Scientist: The target is UPF0235 protein C00003105_00029, from the unclassified ANME-2 cluster.

Target: MTITDAVKKSSNGVIIDLEVIPESKNVKIISGYNPWRKRITVKLTQPPQKGKANKQLINELSKILMVSESDITLISGQTSHKKTVLIKGMDVKQVLDLLKVFCYE

Starting antibody Fv: VH: EVQLVQSGAEVKKPGESLKISCKGSGYTFTDAAIGWVRQMPGKGLEWMGVILPAWGKARYSPSFQGQVTISADKSISTAYLQWSSLKASDTAMYYCARIDLGDDDEDENLGYDVWGKGTTVTVSS VL: QSVLTQPPSASGTPGQRVTISCSGSSSNIGVSNVYWYQQLPGTAPKLFIYRNNKRASGVPDRFSGSKSGTSASLAISGLRSEDEADYYCAALDRSQVIDVFGTGTKVTVL

Backbone model:
């Protein structure tokens, strides 16, 4: 399974394309990959209402990527399961390496 | 041949500083992570932390956060484990081990696939 | 911090099957792959099993791994005297974002 198509360089950092499944039993930042949509599947435990799942997503990504939450911006998908985040101050190799060490199944 | 070559055994007194090394060869050093593992005499393996040399950032086990420093010098393909003030309880074998990150078509962590032979550290008066 | 629990010892006679359990939690084994390491006396650990059930290069096919729920198991079929070693499971704990090792199991060949 290759997630490299979901992690792309941007002028402001790195963009990660995600497909979020809220209200899961466990948090799993890389629970799969959707090759049709080129999105990393993410399981979160929080509900989608009132931005709770979005808050959990940013928190979990900040821990894994070793950056502050303020370096992570949800740039699309505020109310959608198809989300895109921007990570400031990183390049694609750094993001992929951290996901490989700390998130891989 | 992929190898991790660790520095030689150390005999130290409490309060002294120490920096031990782990030199990688036979692979691209920045395409891997380097972990450090302690084994106290007669005891099991304890994960201390990991560094990604391409980044220069390390993550620590809570048991070791603030107790040691993990660093790397990618220009000489070497990772380090360092104490500012040794204690007798630091007497142990210290291993370095790598996680290969270099396969661009593999999104999997293959575990610690190469280990150094270890550095024995003895701290006594 | 969390550890993975293993029985301290296991034993068998040559040719027997020995299994080693590894008990974790929903934050580690429940959501992460399990790895197994063999440590022969006086030597560094060696990767034997990765991704729950895959053998590392050069590891005999009598070694097998499995995982169910929050637990994992290493089985050694056709036990041989050279299998006498310490065995450690390991997994990523995703809540703390750290690797954790099991407590270790000494396998004795009688």
């Amino acid at each position: 399974m290759t997630i490299t198509d979901a992690v792309k360089k941007s002028s402001n950092g790195v963009i990660i394309d995600l497909e979020v499944i809220p209200e899961s039993k466990n948090v799993k930042i890389i629970s799969g990959y959707n090759p049709w949509r080129k999105r990393i599947t993410v399981k979160l435990t929080q509900p989608p209402q009132k931005g709770k799942a979005n808050k959990q997503l940013i928190n979990e990504l900040s821990k894994i990527l070793m950056v502050s939450e303020s370096d992570i911006t949800l740039i699309s998908g505020q109310t959608s399961h198809k989300k895109t985040v921007l990570i400031k101050g990183m390049d694609v190799k750094q993001v992929l390496d951290l996901l490989k060490v700390f998130c891989y199944e | 041949e992929v190898q991790l070559v660790q520095s030689g055994a150390e005999v130290k007194k409490p309060g002294e500083s120490l920096k031990i090394s782990c030199k990688g060869s036979g692979y691209t050093f920045t395409d891997a992570a380097i972990g450090w593992v302690r084994q106290m005499p007669g005891k099991g393996l304890e994960w201390m932390g990991v560094i990604l040399p391409a980044w220069g950032k390390a993550r620590y086990s809570p048991s070791f956060q603030g107790q040691v420093t993990i660093s790397a010098d990618k220009s000489i393909s070497t990772a380090y484990l360092q104490w500012s003030s040794l204690k007798a309880s630091d007497t142990a074998m210290y291993y370095c081990a790598r996680i290969d990150l270099g396969d661009d078509d593999e999104d999997e962590n293959l575990g610690y696939d190469v280990w150094g032979k270890g550095t024995t550290v003895t701290v006594s008066s | 911090q969390s550890v993975l629990t293993q029985p301290p010892s296991a034993s068998g006679t040559p040719g027997q099957r020995v299994t080693i359990s590894c008990s974790g939690s929903s934050s580690n084994i429940g959501v992460s792959n399990v790895y197994w390491y063999q440590q022969l006396p006086g030597t560094a650990p060696k990767l034997f099993i990765y991704r729950n059930n895959k053998r590392a290069s050069g590891v005999p096919d009598r070694f097998s791994g499995s995982k169910s729920g929050t637990s994992a198991s290493l089985a050694i079929s056709g036990l041989r005297s050279e299998d006498e070693a310490d065995y450690y499971c390991a997994a990523l704990d995703r809540s703390q974002v750290i690797d954790v090792f099991g407590t270790g199991t000494k396998v004795t060949v009688l």

Colleague: Every structure and binding effect we discuss is computed, not measured.

Scientist: Numbering each chain sequentially, what about tyrosine in place of VH Leu52 and isoleucine in place of VH Lys57?

Colleague: The leucine touches target Asp97, Leu98 and Val101; the lysine, target Met66. The modelled interface deteriorates sharply. No reliable pose emerges to explain why.

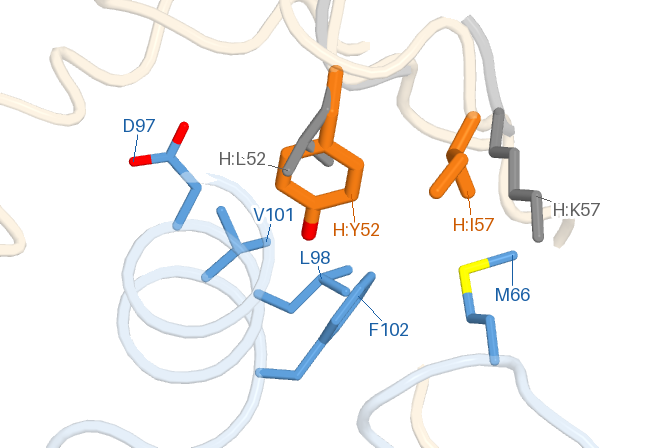
VH Tyr52 and Ile57 overlaid on the earlier pose near target Met66 and Leu98, with old side chains gray, new ones orange and target residues blue. In every panel, a dashed line is a polar contact in that particular model; the text follows the consensus of the predictions, so the two can differ.

Scientist: And that same tyrosine, with lysine in place of VH Asp107?

Colleague: The aspartate contacts target Met1, Thr2, Ile3 and Tyr104. This mutant underperforms the start in silico. The tyrosine trades target Asp97 for Met66, and the lysine finds no steady partner; either could be responsible.

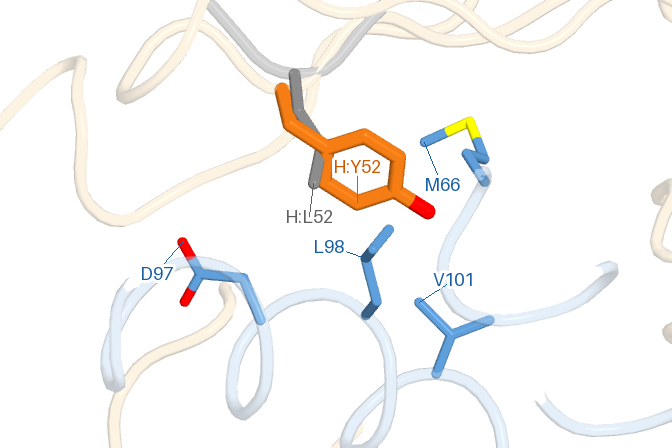
VH Tyr52 near target Met66, Leu98 and Val101.

Scientist: Leucine in place of VH Arg59, and serine in place of VH Asp105?

Colleague: The arginine hydrogen-bonds to target Lys63's backbone and touches Met66 and Phe102; the aspartate grazes target Thr2. The predicted effect is strongly negative. The pose is uncertain, but leucine's side chain cannot make that bond, which may matter.

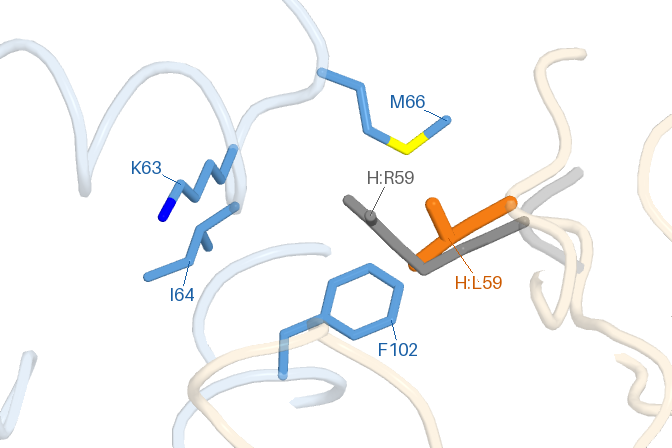
VH Leu59 near target Lys63, Met66 and Phe102.

Scientist: What about tyrosine in place of both VH Trp55 and VH Glu108?

Colleague: The tryptophan rests against target Met90 and Gln94; the glutamate skims target Lys100, Tyr104 and Glu105. The modelled interface improves, making this the running best. VH Tyr55 hydrogen-bonds to target Asp97, while VH Tyr108 still only skims. The new bond may help, though neither edit is isolated.

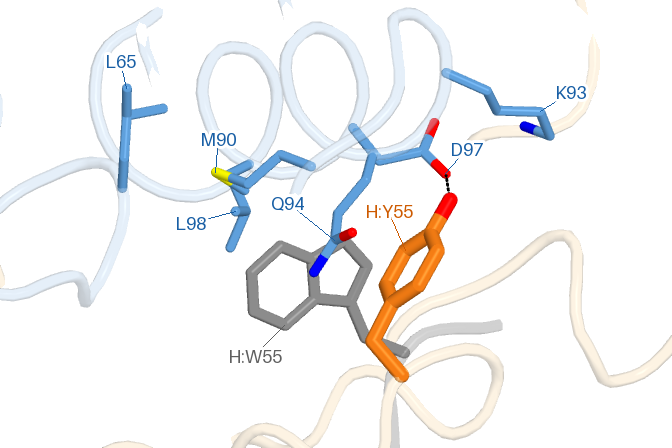
VH Tyr55 near target Gln94 and Asp97.

Scientist: Arginine in place of VH Asp103, with isoleucine in place of VL Val97?

Colleague: The aspartate brushes target Lys100; the valine touches target Phe102. This mutant outperforms in silico and becomes the running best. The arginine's backbone bonds to target Lys100, and isoleucine additionally reaches target Lys63 and Ile64. Both plausibly contribute.

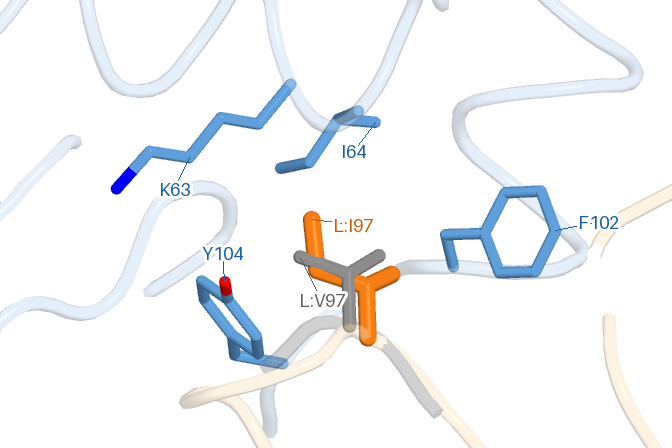
VL Ile97 near target Lys63, Ile64 and Phe102.

Scientist: Threonine in place of VH Arg59, and tryptophan in place of VH Tyr108?

Colleague: The arginine still bonds to target Lys63; the tyrosine now lies against target Ile3 and Lys100. The modelled interface deteriorates greatly. Tryptophan keeps those contacts, but threonine retains only target Phe102, again suggesting that arginine's reach matters.

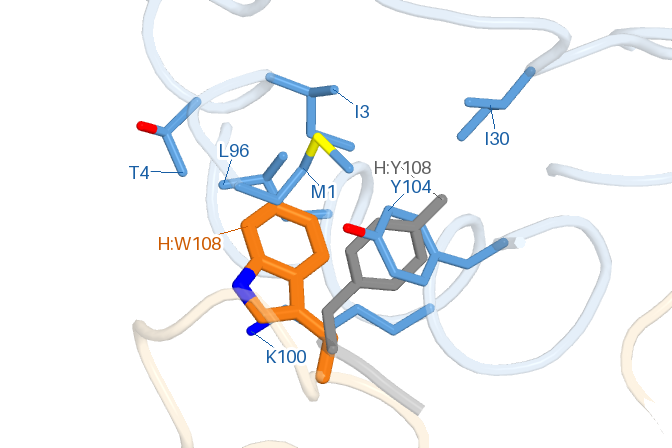
VH Trp108 near target Ile3 and Lys100.

Scientist: How about glycine in place of VH Tyr55 and arginine in place of VH Lys57?

Colleague: The tyrosine bonds to target Lys93, Gln94 and Asp97; the lysine, to the target backbone at Leu65 and Met66. The predicted effect is neutral. Glycine merely grazes target Gln94, while arginine lies against target Met66 and Met90, perhaps compensating.

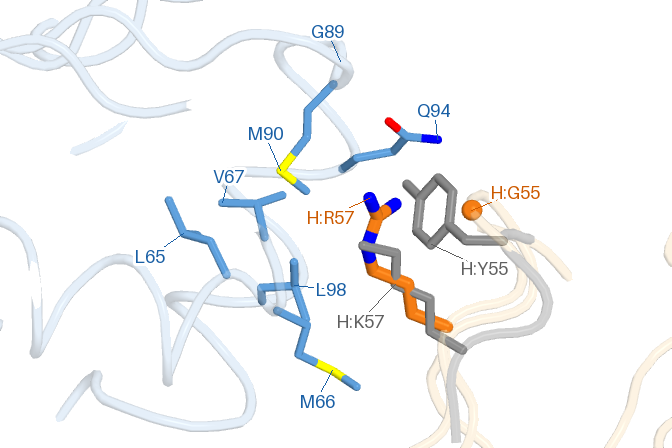
VH Gly55 and Arg57 near target Met66, Met90 and Gln94.

Scientist: Phenylalanine in place of VH Lys57, plus glutamate in place of VH Asn109?

Colleague: Both originals bond to target backbone, the lysine as before and the asparagine at Lys100. This mutant underperforms badly in silico. Phenylalanine meets target Met90 and Leu98; glutamate has no stable contact. Neither side chain can donate a hydrogen bond, a likely cost.

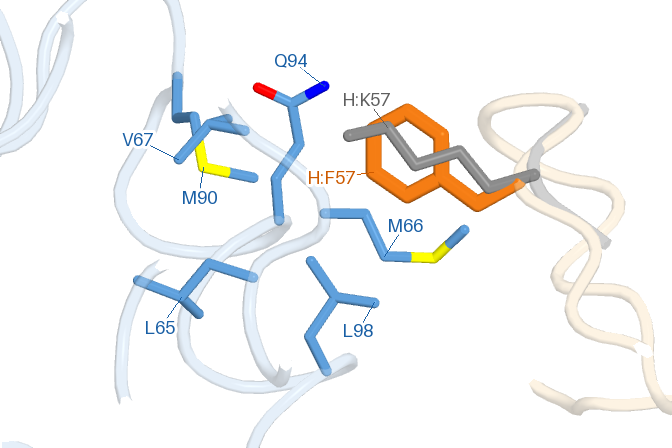
VH Phe57 near target Met90 and Leu98.

Scientist: Glutamine in place of VL Arg94, and alanine in place of VL Ile97?

Colleague: The arginine brushes target Val27 and Tyr104; the isoleucine covers target Lys63, Ile64 and Phe102. Here the predicted effect is negative. Both replacements make only glancing contact, and alanine is probably too small for that patch.

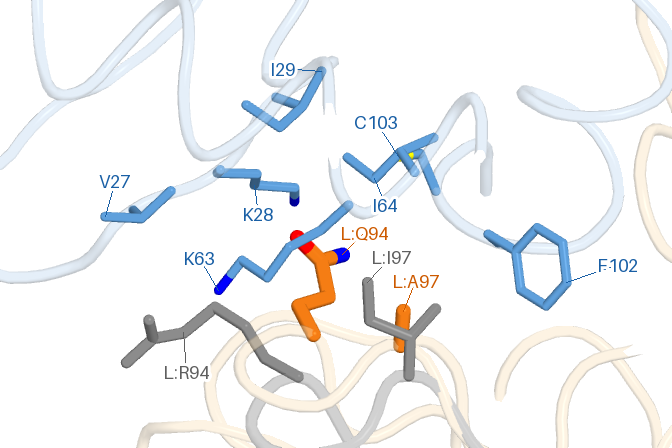
VL Gln94 and Ala97 near target Lys28, Ile64 and Phe102.

Scientist: What of glutamate in place of VL Ser26 and leucine in place of VL Asn33?

Colleague: The serine grazes target Asn26; the asparagine touches target Glu105. The modelled interface holds level. Glutamate bonds to target Asn26 and leucine adds target Tyr104, without evident benefit.

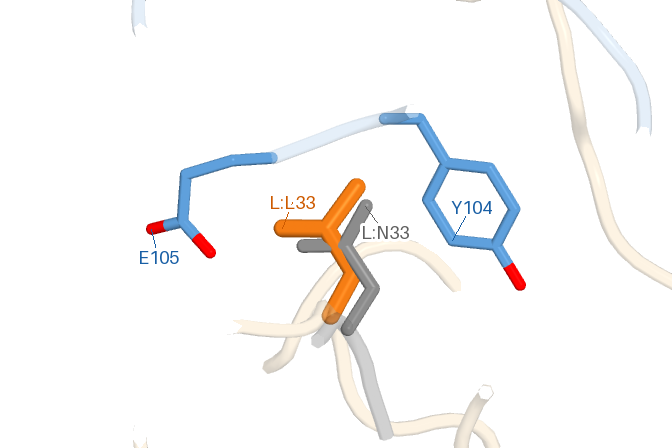
VL Leu33 near target Tyr104 and Glu105.

Scientist: Glycine in place of VH Ala54, with glutamine in place of VL Arg94?

Colleague: The alanine lacks a steady partner; the arginine skims target Val27 and Tyr104. In silico, it is roughly a tie. Glycine's backbone bonds to target Gln94, and glutamine meets target Tyr104. This hints that VL Ala97 caused the earlier setback.

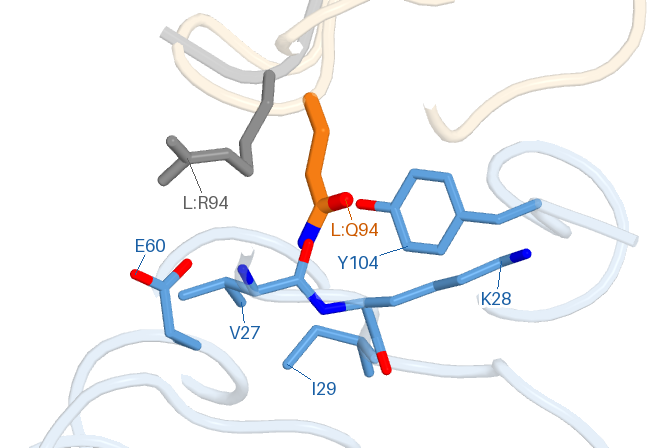
VL Gln94 near target Val27 and Tyr104.

Scientist: Lysine in place of VH Arg103, and arginine in place of VL Val31?

Colleague: VH Arg103's backbone bonds to target Lys100; the valine touches target Asn26. The predicted effect is negligible. Lysine loses that bond while the new arginine gains one to target Val27's backbone, possibly an even trade.

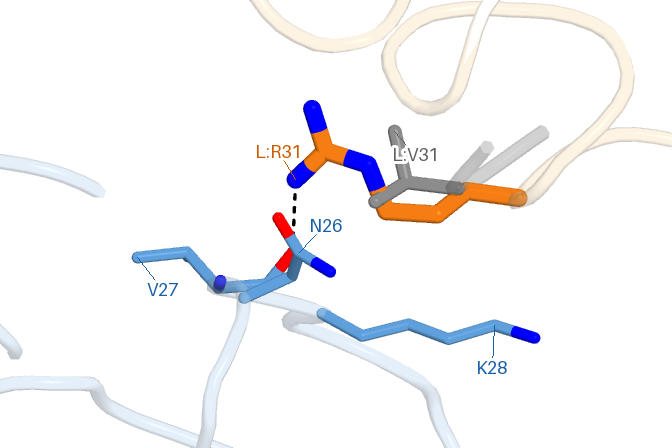
VL Arg31 near target Asn26 and Val27.

Scientist: And glycine in place of VH Ala58, with asparagine in place of VH Leu101?

Colleague: The alanine brushes target Met66; the leucine lies against target Asp97, Lys100 and Val101. The modelled interface deteriorates severely. Asparagine loses target Asp97 and a backbone bond to Lys100. A polar group may suit this spot poorly, though glycine could also loosen its loop.

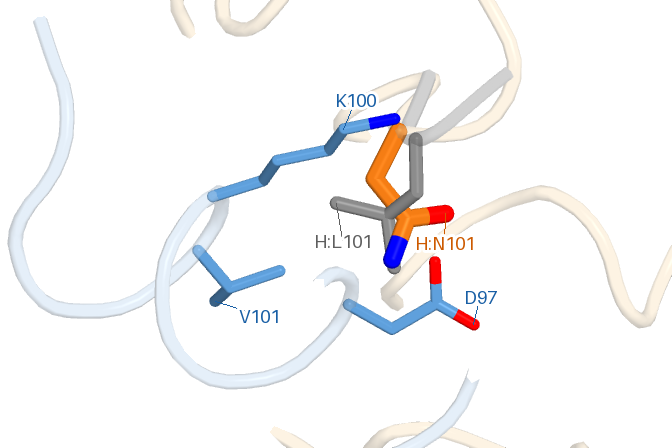
VH Asn101 near target Asp97, Lys100 and Val101.

Scientist: Glutamate in place of VH Tyr108, and glycine in place of VL Leu92?

Colleague: The tyrosine touches target Ile3 and Lys100; the leucine, target Phe102. This mutant about matches the running best in silico. Both positions lose packing, perhaps offset by VH Glu106 and Asn109 gaining contacts with target Lys100.

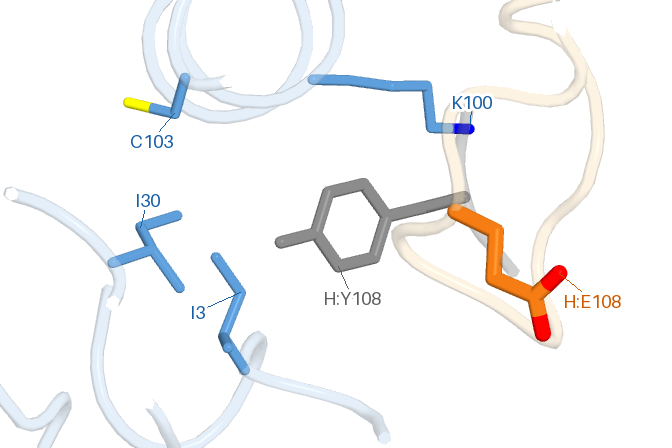
VH Glu108 near target Ile3 and Lys100.

Scientist: Arginine in place of VH Leu110, with asparagine in place of VL Val31?

Colleague: The leucine has no lasting contact; the valine rests on target Asn26. The predicted effect is positive, giving a new running best. Arginine bonds to target Val101's backbone, and asparagine to target Val27 and Lys28. Added hydrogen bonding at either site may explain it.

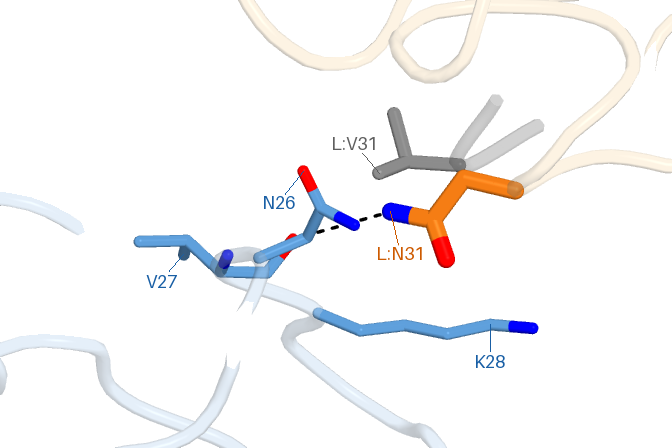
VL Asn31 near target Val27 and Lys28.

Scientist: Glycine in place of VH Tyr55, and isoleucine in place of VL Tyr35?

Colleague: The VH tyrosine bonds to target Lys93 and Asp97; the VL one grazes target Glu105. The modelled interface is no better or worse. Glycine only skims target Gln94, and isoleucine has no steady contact. New bonds from VH Asp104 to target Thr2 and Tyr104 may compensate.

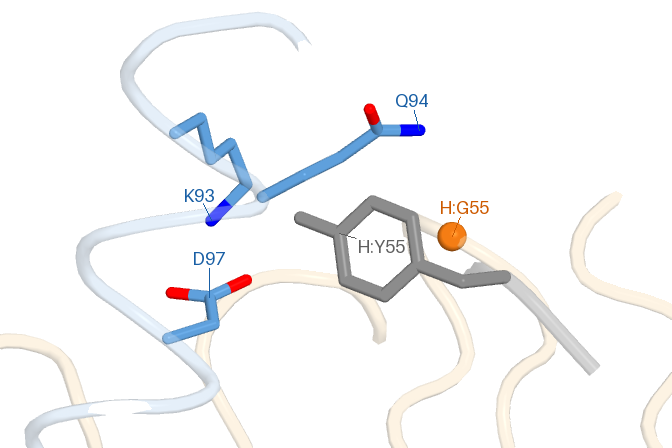
VH Gly55 near target Lys93, Gln94 and Asp97.

Scientist: Which design is best overall?

Colleague: The one carrying VH Tyr55, Arg103, Tyr108 and Arg110 with VL Asn31 and Ile97. It far outperforms the start in silico, with a confidently modelled interface.

Its sequence: VH: EVQLVQSGAEVKKPGESLKISCKGSGYTFTDAAIGWVRQMPGKGLEWMGVILPAYGKARYSPSFQGQVTISADKSISTAYLQWSSLKASDTAMYYCARIDLGRDDEDYNRGYDVWGKGTTVTVSS VL: QSVLTQPPSASGTPGQRVTISCSGSSSNIGNSNVYWYQQLPGTAPKLFIYRNNKRASGVPDRFSGSKSGTSASLAISGLRSEDEADYYCAALDRSQIIDVFGTGTKVTVL

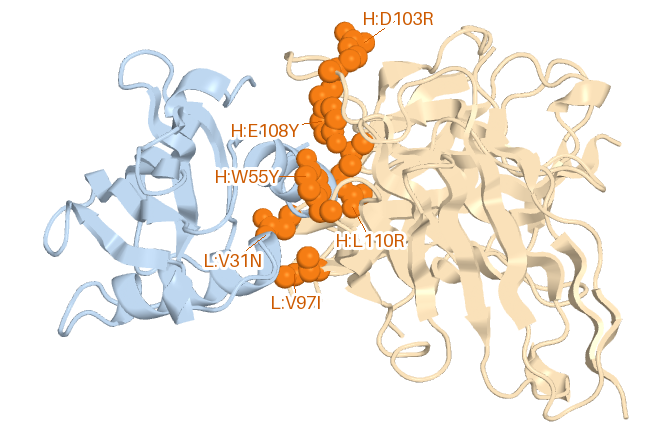
The final complex, target pale blue and binder pale orange, with changed side chains as orange spheres.

Scientist: So what does this target want?

Colleague: The predictions favor nonpolar side chains around target Leu98, Val101 and Phe102: leucine at VH 52 and 101, isoleucine at VL 97. They also favor hydrogen-bond donors that reach target backbone: VH Lys57 to Leu65 and Met66, VH Arg59 to Lys63, VH Arg110 to Val101, and VL Asn31 to Val27. VH 55 and 108 appear more tolerant, and arginine seems acceptable at VH 57.

Paired edits leave individual blame uncertain, but the predictions argue against tyrosine at VH 52, nonpolar replacements at VH 57, shorter side chains at VH 59, asparagine at VH 101 and alanine at VL 97.